Nanobody variants against a HicB-like antitoxin protein

The target is a HicB-like antitoxin domain-containing protein from Bacillota.

Target sequence: MKKLLYPACFYPCEEQEGYTVVVPDLPGCVTQGKSLIDAIGMAVDAASGWVLDEMEDGKPIPPASKIEDVQADERPGGFVKLIELDADALRPAE

Starting nanobody, numbered sequentially: QVQLVESGGGMVQPGGSLRLSCAASGFRFSIYFSHWVRRAPGKGPEWVSTISGYHGSIYYADSVKGRFTISRDNAKNTLYLQMNSLKPEDTALYYCAKSLSLIPGDLSFIDYWGQGTQVTVSS

The two are predicted to dock like this:
Amino acid sequence: MKKLLYPACFYPCEEQEGYTVVVPDLPGCVTQGKSLIDAIGMAVDAASGWVLDEMEDGKPIPPASKIEDVQADERPGGFVKLIELDADALRPAE
Amino acid sequence: QVQLVESGGGMVQPGGSLRLSCAASGFRFSIYFSHWVRRAPGKGPEWVSTISGYHGSIYYADSVKGRFTISRDNAKNTLYLQMNSLKPEDTALYYCAKSLSLIPGDLSFIDYWGQGTQVTVSS
């Protein structure tokens, strides 16, 4: 029913093509992709597993920050995009 | 509980092929990052390949690009590694592994490892 949209910070990789992605509302949720399209998919996959693990442990899912409240300023060239988590990936294992 | 059981290892001559399998229980390969990692005799672990969760992004170590193919069958909850053009330096214990994420070349994010299956490439 509800969409799960999280702001994610994208930082260009310095020594190779692609982006490092951090999802600040999900502590420890960090990944990397070889292009913007790939990095978005990698971030969705990493965040989905992160959230599913919390749900299976009976823990509350962190509320998403508003995109305007998130700054990608840890490194030059950072920017923020919303990522939407896949509804199928959020179903707990039986 | 999470279980990862590898199979398909064996002895093969240089230039040969093998297909490794990893059966998983307690989690779905379609959601989490899945990896093949190998440990050659007397050496530390070497990352081989990854497939991501739902989107299925695929990564290979340079040493195996063009020779190895990672894949999975979500209906069987099974991960595969097709190994072609095998070389003696591919001799190793091959592990199936699971994680929440991937930073390429970084094994510190791996949550769970299988027991491994032995691959031996020799004349």
């Amino acid at each position: 029913m509800k969409k799960l949209l999280y702001p994610a910070c994208f930082y260009p990789c310095e020594e190779q093509e692609g982006y490092t992605v951090v999802v600040p509302d999900l502590p420890g949720c960090v990944t990397q992709g070889k292009s913007l399209i790939d990095a978005i998919g990698m971030a969705v996959d990493a965040a989905s597993g992160w959230v599913l693990d919390e749900m299976e442990d009976g823990k509350p899912i962190p509320p998403a920050s508003k995109i305007e409240d998130v700054q990608a300023d840890e490194r030059p060239g950072g920017f923020v995009k919303l990522i939407e988590l896949d509804a199928d990936a959020l179903r707990p294992a039986e | 509980q999470v279980q990862l059981v590898e199979s398909g290892g064996g002895m093969v001559q240089p230039g040969g092929s093998l297909r490794l399998s990893c059966a998983a229980s307690g989690f779905r390969f379609s959601i989490y990052f899945s990896h093949w990692v190998r440990r050659a005799p007397g050496k530390g672990p070497e990352w081989v390949s990854t497939i991501s969760g739902y989107h299925g992004s695929i990564y290979y170590a340079d040493s195996v690009k063009g020779r190895f193919t990672i894949s999975r069958d979500n209906a069987k909850n099974t991960l595969y590694l097709q190994m072609n053009s095998l070389k003696p330096e591919d001799t190793a214990l091959y592990y199936c592994a699971k994680s929440l994420s991937l930073i390429p070349g970084d094994l510190s994010f791996i949550d769970y490892w299988g027991q491994g299956t032995q691959v031996t490439v020799s004349s």

Every structure and effect described here comes from computational prediction, and none is measured.

1. Q: The nanobody's Leu102, in CDR3, lies against target Met42, and its backbone hydrogen-bonds to target Thr31 and Gln32. Would the nanobody bind better or worse after L102F? A: Far better, by prediction. Phe102 keeps those contacts, and binder Ser52 now also meets Met42. The larger ring probably fills the space beside the methionine more fully. This variant becomes the parent.

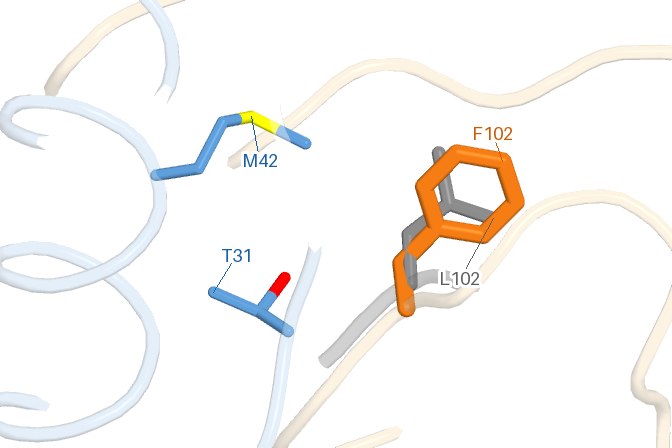
L102F beside target Thr31 and Met42, with the old side chain gray, the new one orange and target residues blue. Only one of the repeated predictions is pictured each time, with dashes for its possible hydrogen bonds; a bond that most other predictions lack is treated as absent in the text.

2. Q: In CDR2, the Gly53 backbone hydrogen-bonds to target Asp45, and Ser57 to target Asp38. Does G53K with S57N weaken or strengthen the association? A: It greatly weakens the predicted association. Both bonds disappear, Lys53 finds no stable partner, and Asn57 rests against target Met42. Losing the aspartate bonds may explain the drop, but neither mutation is isolated.

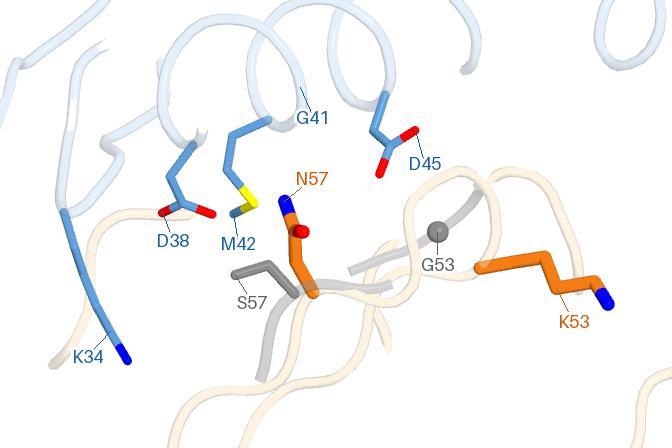
G53K and S57N near target Asp38, Met42 and Asp45.

3. Q: Arg28 in CDR1 touches target Leu52 and hydrogen-bonds to the target backbone at Ala89 and Arg91. Can I order R28K without worrying about losing binding? A: Yes, predicted binding holds steady. Lys28 only grazes target Ala93, so the arginine's bonds seem dispensable. The parent is unchanged.

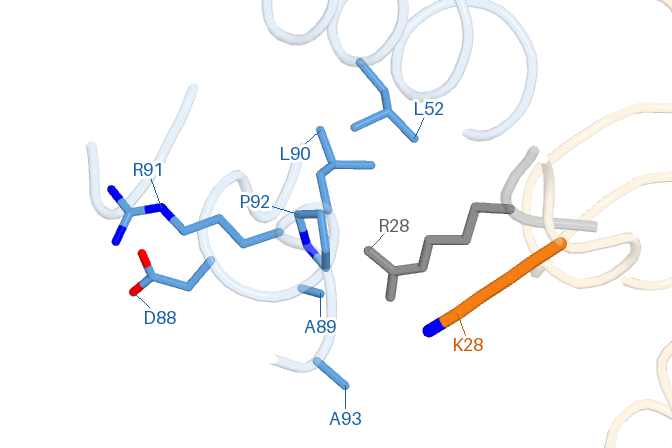
R28K near target Leu52, Ala89, Arg91 and Ala93.

4. Q: Ile31 in CDR1 rests against target Leu52. Would binding be better or worse after I31V? A: Neither, it is expected to be similar. The smaller valine still reaches Leu52, which apparently suffices. The parent keeps Ile31.

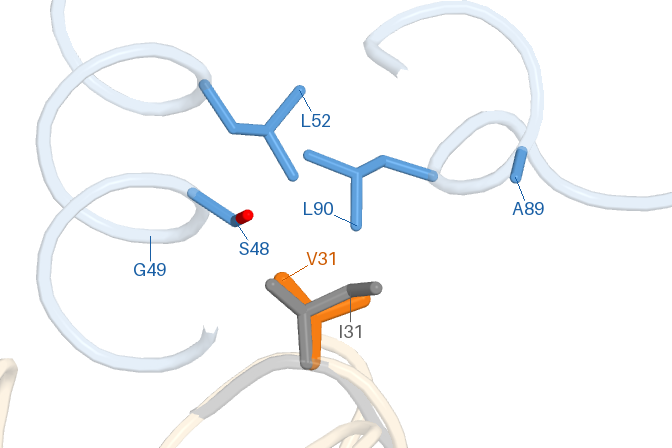
I31V near target Gly49, Leu52 and Ala89.

5. Q: Ser52 and Tyr59 in CDR2 both touch target Met42. Ser52 hydrogen-bonds to target Asp45, and Tyr59 to target Asp38 and the Lys34 backbone. Does S52R with Y59Q weaken or strengthen the association? A: It weakens it sharply in the prediction. The complex cannot be placed reliably, so its contacts cannot explain the result or single out either mutation.

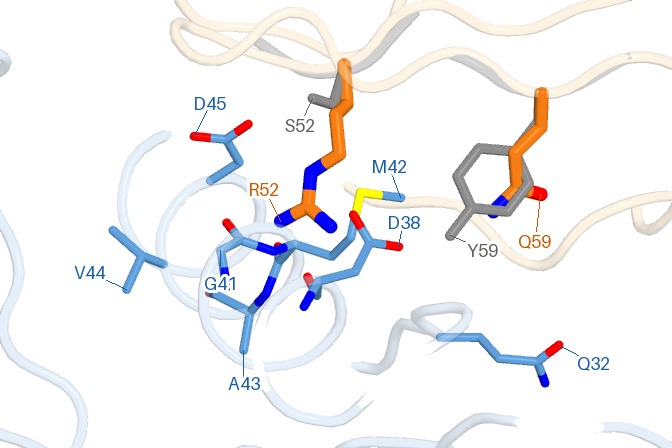
S52R and Y59Q, laid onto the parent's pose, near target Asp38, Met42 and Asp45.

6. Q: The Gly53 backbone bonds to target Asp45, and Ser101 in CDR3 hydrogen-bonds to the backbone of target Val30. Can I order G53R with S101I without losing binding? A: No, predicted binding drops steeply. The modelled arrangement is too uncertain to read. Both replacements add bulk, so crowding is possible at either site.

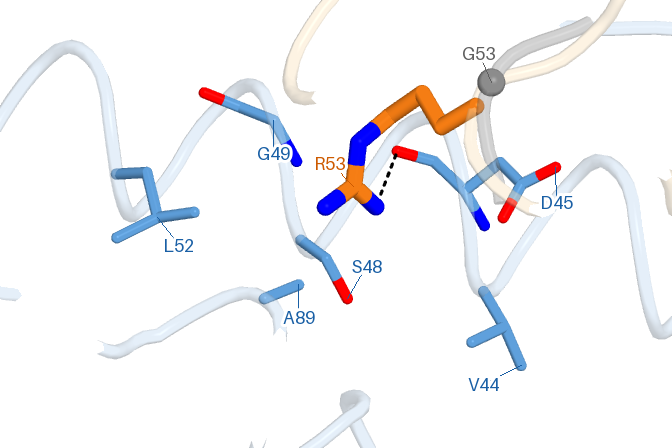
G53R near target Asp45, Ser48 and Gly49.

7. Q: Ile31 touches target Leu52. His55 in CDR2 lies against target Gly41 and Met42, and hydrogen-bonds to target Asp38 and, through its backbone, Asp45. Would binding be better or worse after I31S with H55R? A: Far worse, as modelled. Ser31 only brushes the target, Arg55 loses the Asp38 bond, and binder Tyr32 loses its packing against the target helix. Loosening in both loops may contribute.

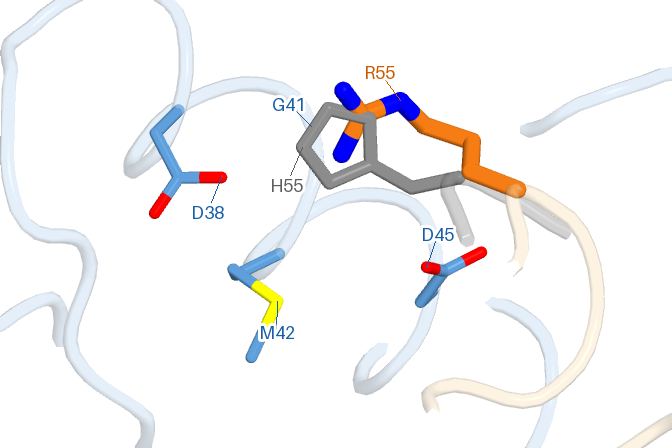
H55R near target Asp38, Gly41, Met42 and Asp45.

8. Q: Does I31M, replacing the isoleucine beside target Leu52, weaken or strengthen the association? A: It is predicted to do neither. Met31 keeps the Leu52 contact, while binder His55 shifts from target Asp38 and Met42 toward Val44 and Asp45. Position 31 seems to accept various hydrophobic shapes. The parent stays as it is.

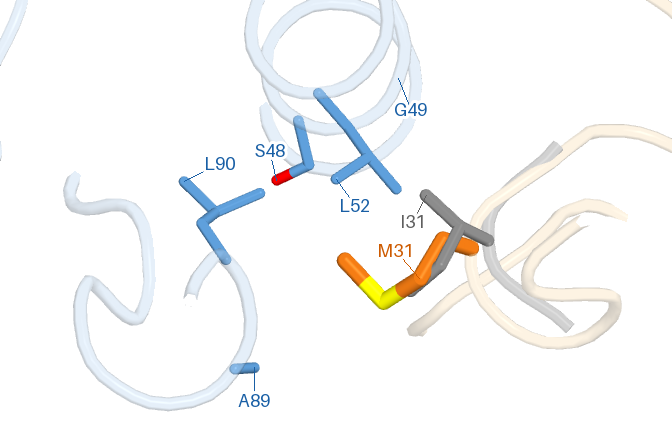
I31M near target Ser48, Leu52 and Ala89.

9. Q: Tyr54 in CDR2 hydrogen-bonds to target Asp45 through its backbone. Can I order Y54R without worrying about losing binding? A: Yes, binding is predicted to improve. Arg54 keeps that bond, touches target Ala89 and forms salt bridges with target Asp86 and Asp88. A long, positive side chain probably suits this acidic patch, which the tyrosine leaves unused. Y54R joins the parent.

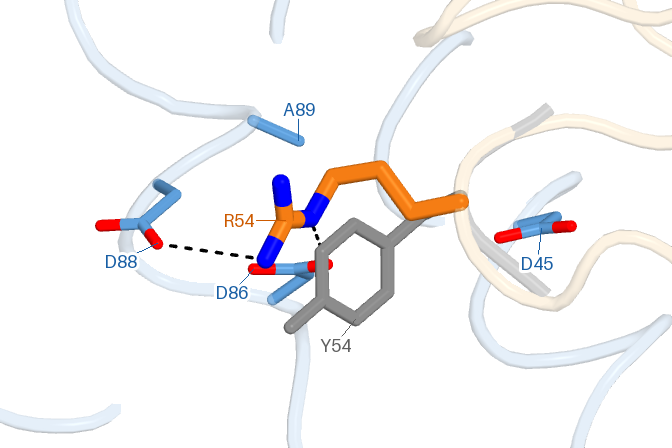
Y54R near target Asp45, Asp86, Asp88 and Ala89.

10. Q: Ile31 now touches target Leu52 and Ala89, and Leu100 in CDR3 sits against target Gly49 and Trp50. Would binding be better or worse after I31M with L100R? A: Better, by prediction. Both positions keep their contacts, and Arg100 adds a salt bridge to target Asp53, although binder Asp111 now lies near that same negative charge. Since I31M alone is neutral in trial 8, the arginine is the likelier cause. Both mutations join the parent.

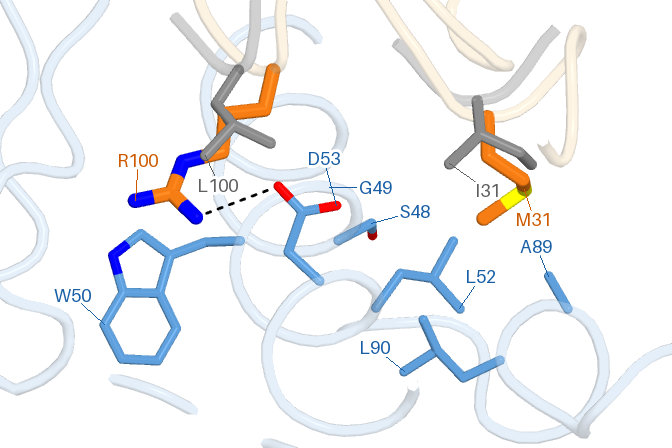
I31M and L100R near target Gly49, Trp50, Leu52 and Asp53.

11. Q: His55 lies over target Gly41 and Met42 and hydrogen-bonds to both the side chain and backbone of target Asp38. Does H55R alone weaken or strengthen the association? A: It weakens the computed association. Arg55 forms a salt bridge with Asp38 but gives up the histidine's hydrogen bonds to it and the Met42 contact. Fit seems to matter more than charge here, and His55 stays.

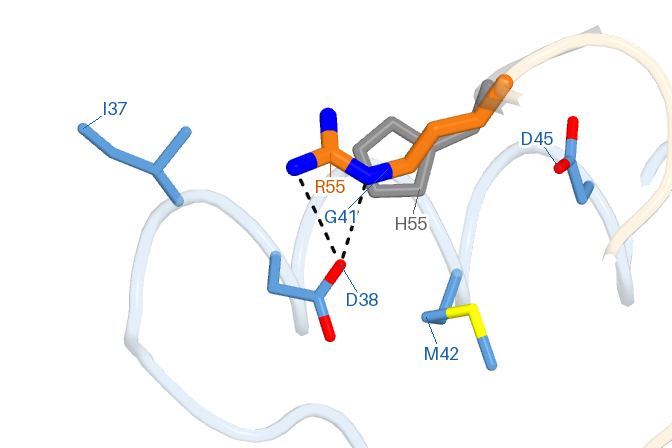
H55R beside target Asp38, Gly41 and Met42.

12. Q: Phe33 in CDR1 nestles against target Met42, Asp45 and Ala46. Can I order F33R without losing binding? A: No, binding is expected to fall sharply. Arg33 still touches Met42 and Ala46, and hydrogen-bonds to target Thr31 and the Met42 backbone. These bonds probably cannot repay the cost of burying a charge in a largely nonpolar spot.

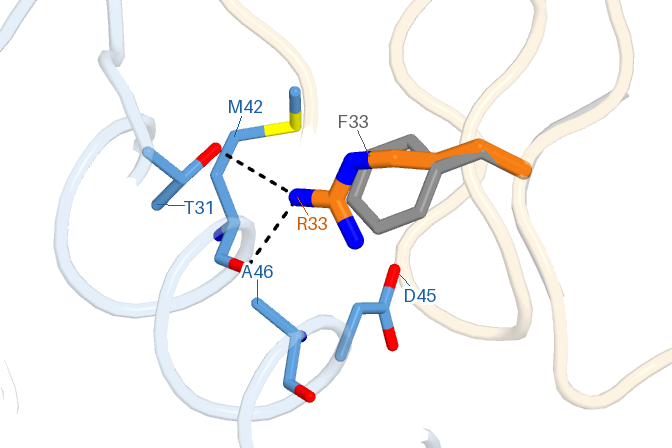
F33R near target Thr31, Met42, Asp45 and Ala46.

13. Q: Arg28 bonds to the target backbone at Ala89 and Arg91. Would binding be better or worse after R28N? A: Neither, the prediction is similar. Asn28 retains the Arg91 bond and touches target Leu52, suggesting that this position needs no positive charge. The parent keeps Arg28.

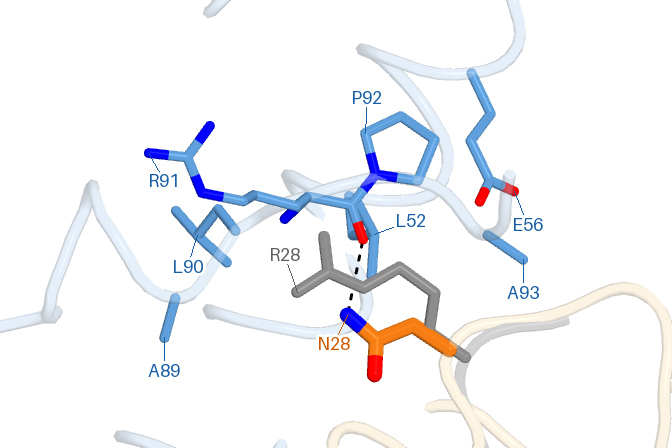
R28N near target Leu52, Ala89 and Arg91.

14. Q: Phe33 and His55 both contact the target helix around Met42 and Asp45. Does F33M with H55E weaken or strengthen the association? A: It greatly weakens the modelled association. Met33 touches only Met42, Glu55 makes no lasting contact, and binder Ser52 and Gly53 lose their bonds to Asp45. The target's aspartates may repel the glutamate, and losing the phenyl ring may also hurt, but the effects cannot be separated.

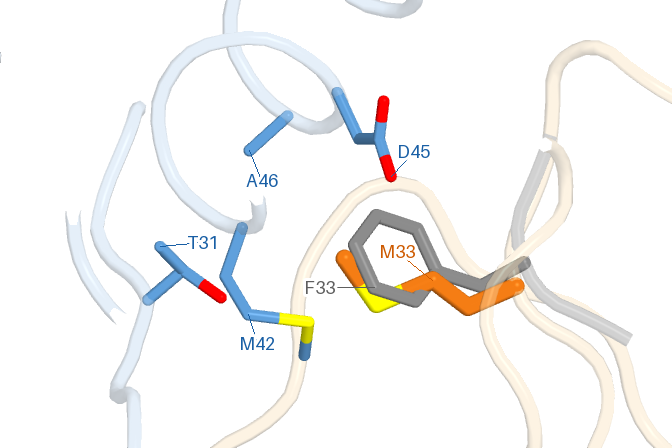
F33M near target Met42, Asp45 and Ala46.

15. Q: Phe109 in CDR3 only skims target Val30. Can I order F109I without worrying about losing binding? A: Yes, binding is expected to hold. Ile109 has no consistent target contact, which suggests a peripheral position. The mutation is not carried forward.

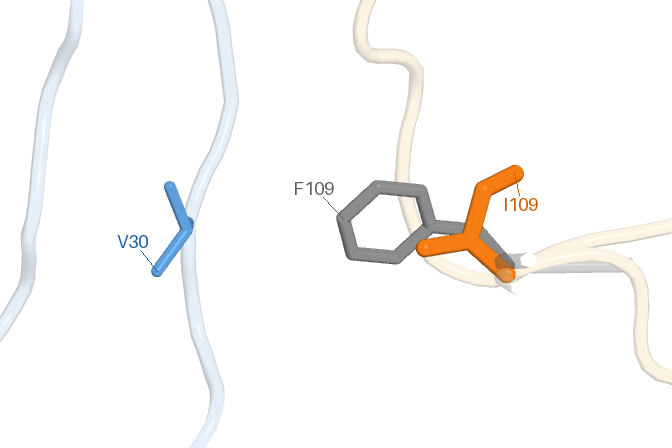
F109I near target Val30.

16. Q: Tyr32 in CDR1 lies across target Gly49, Leu52 and Asp53, hydrogen-bonding to the last. Would binding be better or worse after Y32N? A: Far worse, according to the prediction. Asn32 holds none of these contacts, and binder Arg100 leaves Gly49 while gaining a salt bridge to target Glu54. Asparagine is probably too small to cover the helix surface that glycine leaves open.

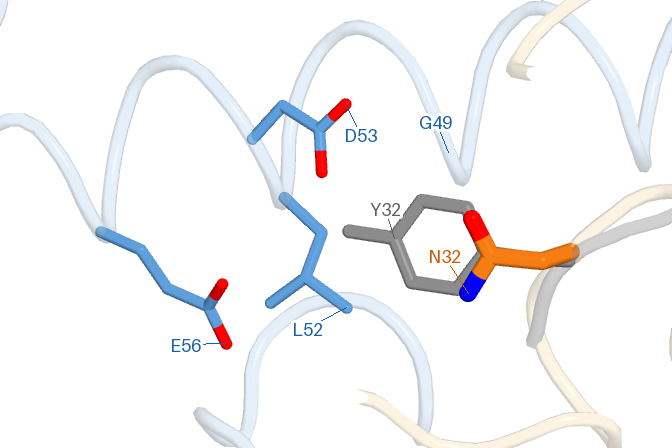
Y32N near target Gly49, Leu52 and Asp53.

17. Q: Ser101 hydrogen-bonds to the backbone of target Val30. Does S101A weaken or strengthen the association? A: It does neither, as computed. Ala101 rests against Val30, and binder Phe102 gains a backbone hydrogen bond to that residue, perhaps making up for the lost hydroxyl. The parent keeps Ser101.

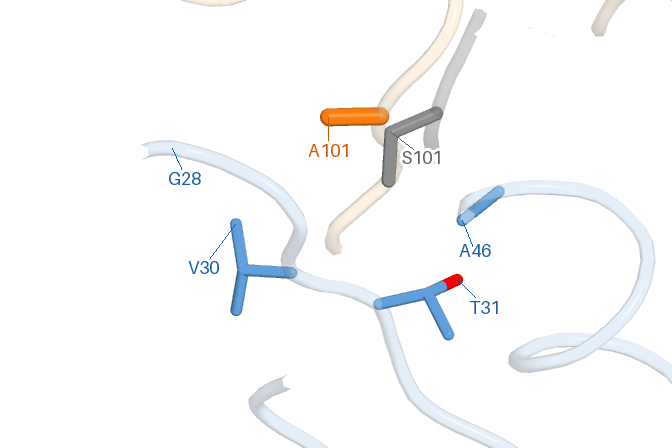
S101A near target Gly28, Val30 and Thr31.

18. Q: Gly53 bonds to target Asp45 through its backbone. Can I order G53A without losing binding? A: Yes, predicted binding stays about the same. Ala53 keeps the bond and sits against Asp45, so there appears to be room for a methyl group. The parent keeps Gly53.

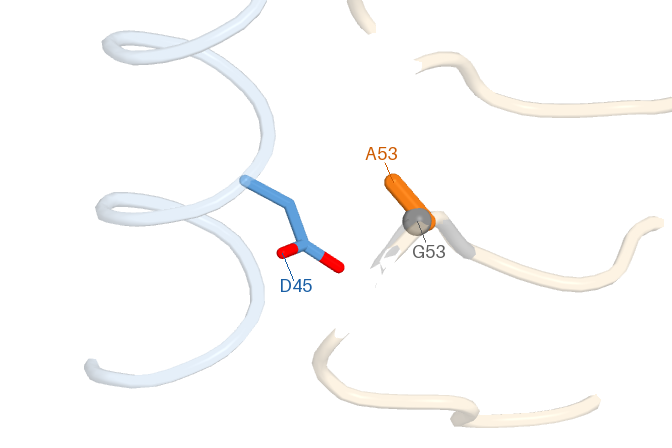
G53A beside target Asp45.

The best design overall carries I31M, Y54R, L100R and L102F. It is predicted to bind far better than the starting nanobody, and its interface is modelled with confidence.

Final sequence: QVQLVESGGGMVQPGGSLRLSCAASGFRFSMYFSHWVRRAPGKGPEWVSTISGRHGSIYYADSVKGRFTISRDNAKNTLYLQMNSLKPEDTALYYCAKSRSFIPGDLSFIDYWGQGTQVTVSS

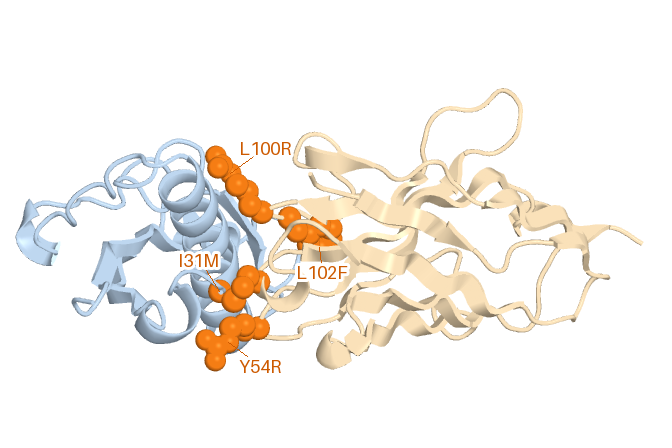
The final complex, with the target pale blue, the nanobody pale orange and the side chains that differ from the start as orange spheres.

The predictions favor a binder that covers the target helix from Asp38 to Asp53 with aromatic rings: Phe33 and Phe102 around target Met42, and Tyr32 over target Gly49 and Leu52. They also favor arginine at binder positions 54 and 100, within reach of target Asp86 and Asp53 respectively. In CDR2, the best designs preserve the hydrogen bonds to target Asp38 and Asp45, using Ser52, His55, Ser57, Tyr59 and a small residue at 53. Binder position 31 accepts isoleucine, valine or methionine, position 101 accepts serine or alanine, and positions 28 and 109 tolerate the replacements tried.

The predictions argue against shrinking Tyr32 or adding arginine simply because an aspartate is nearby, since it fares worse at binder positions 33 and 55. Long, positive side chains at 52 or 53 and glutamate at 55 also look risky, although that evidence comes only from paired mutations.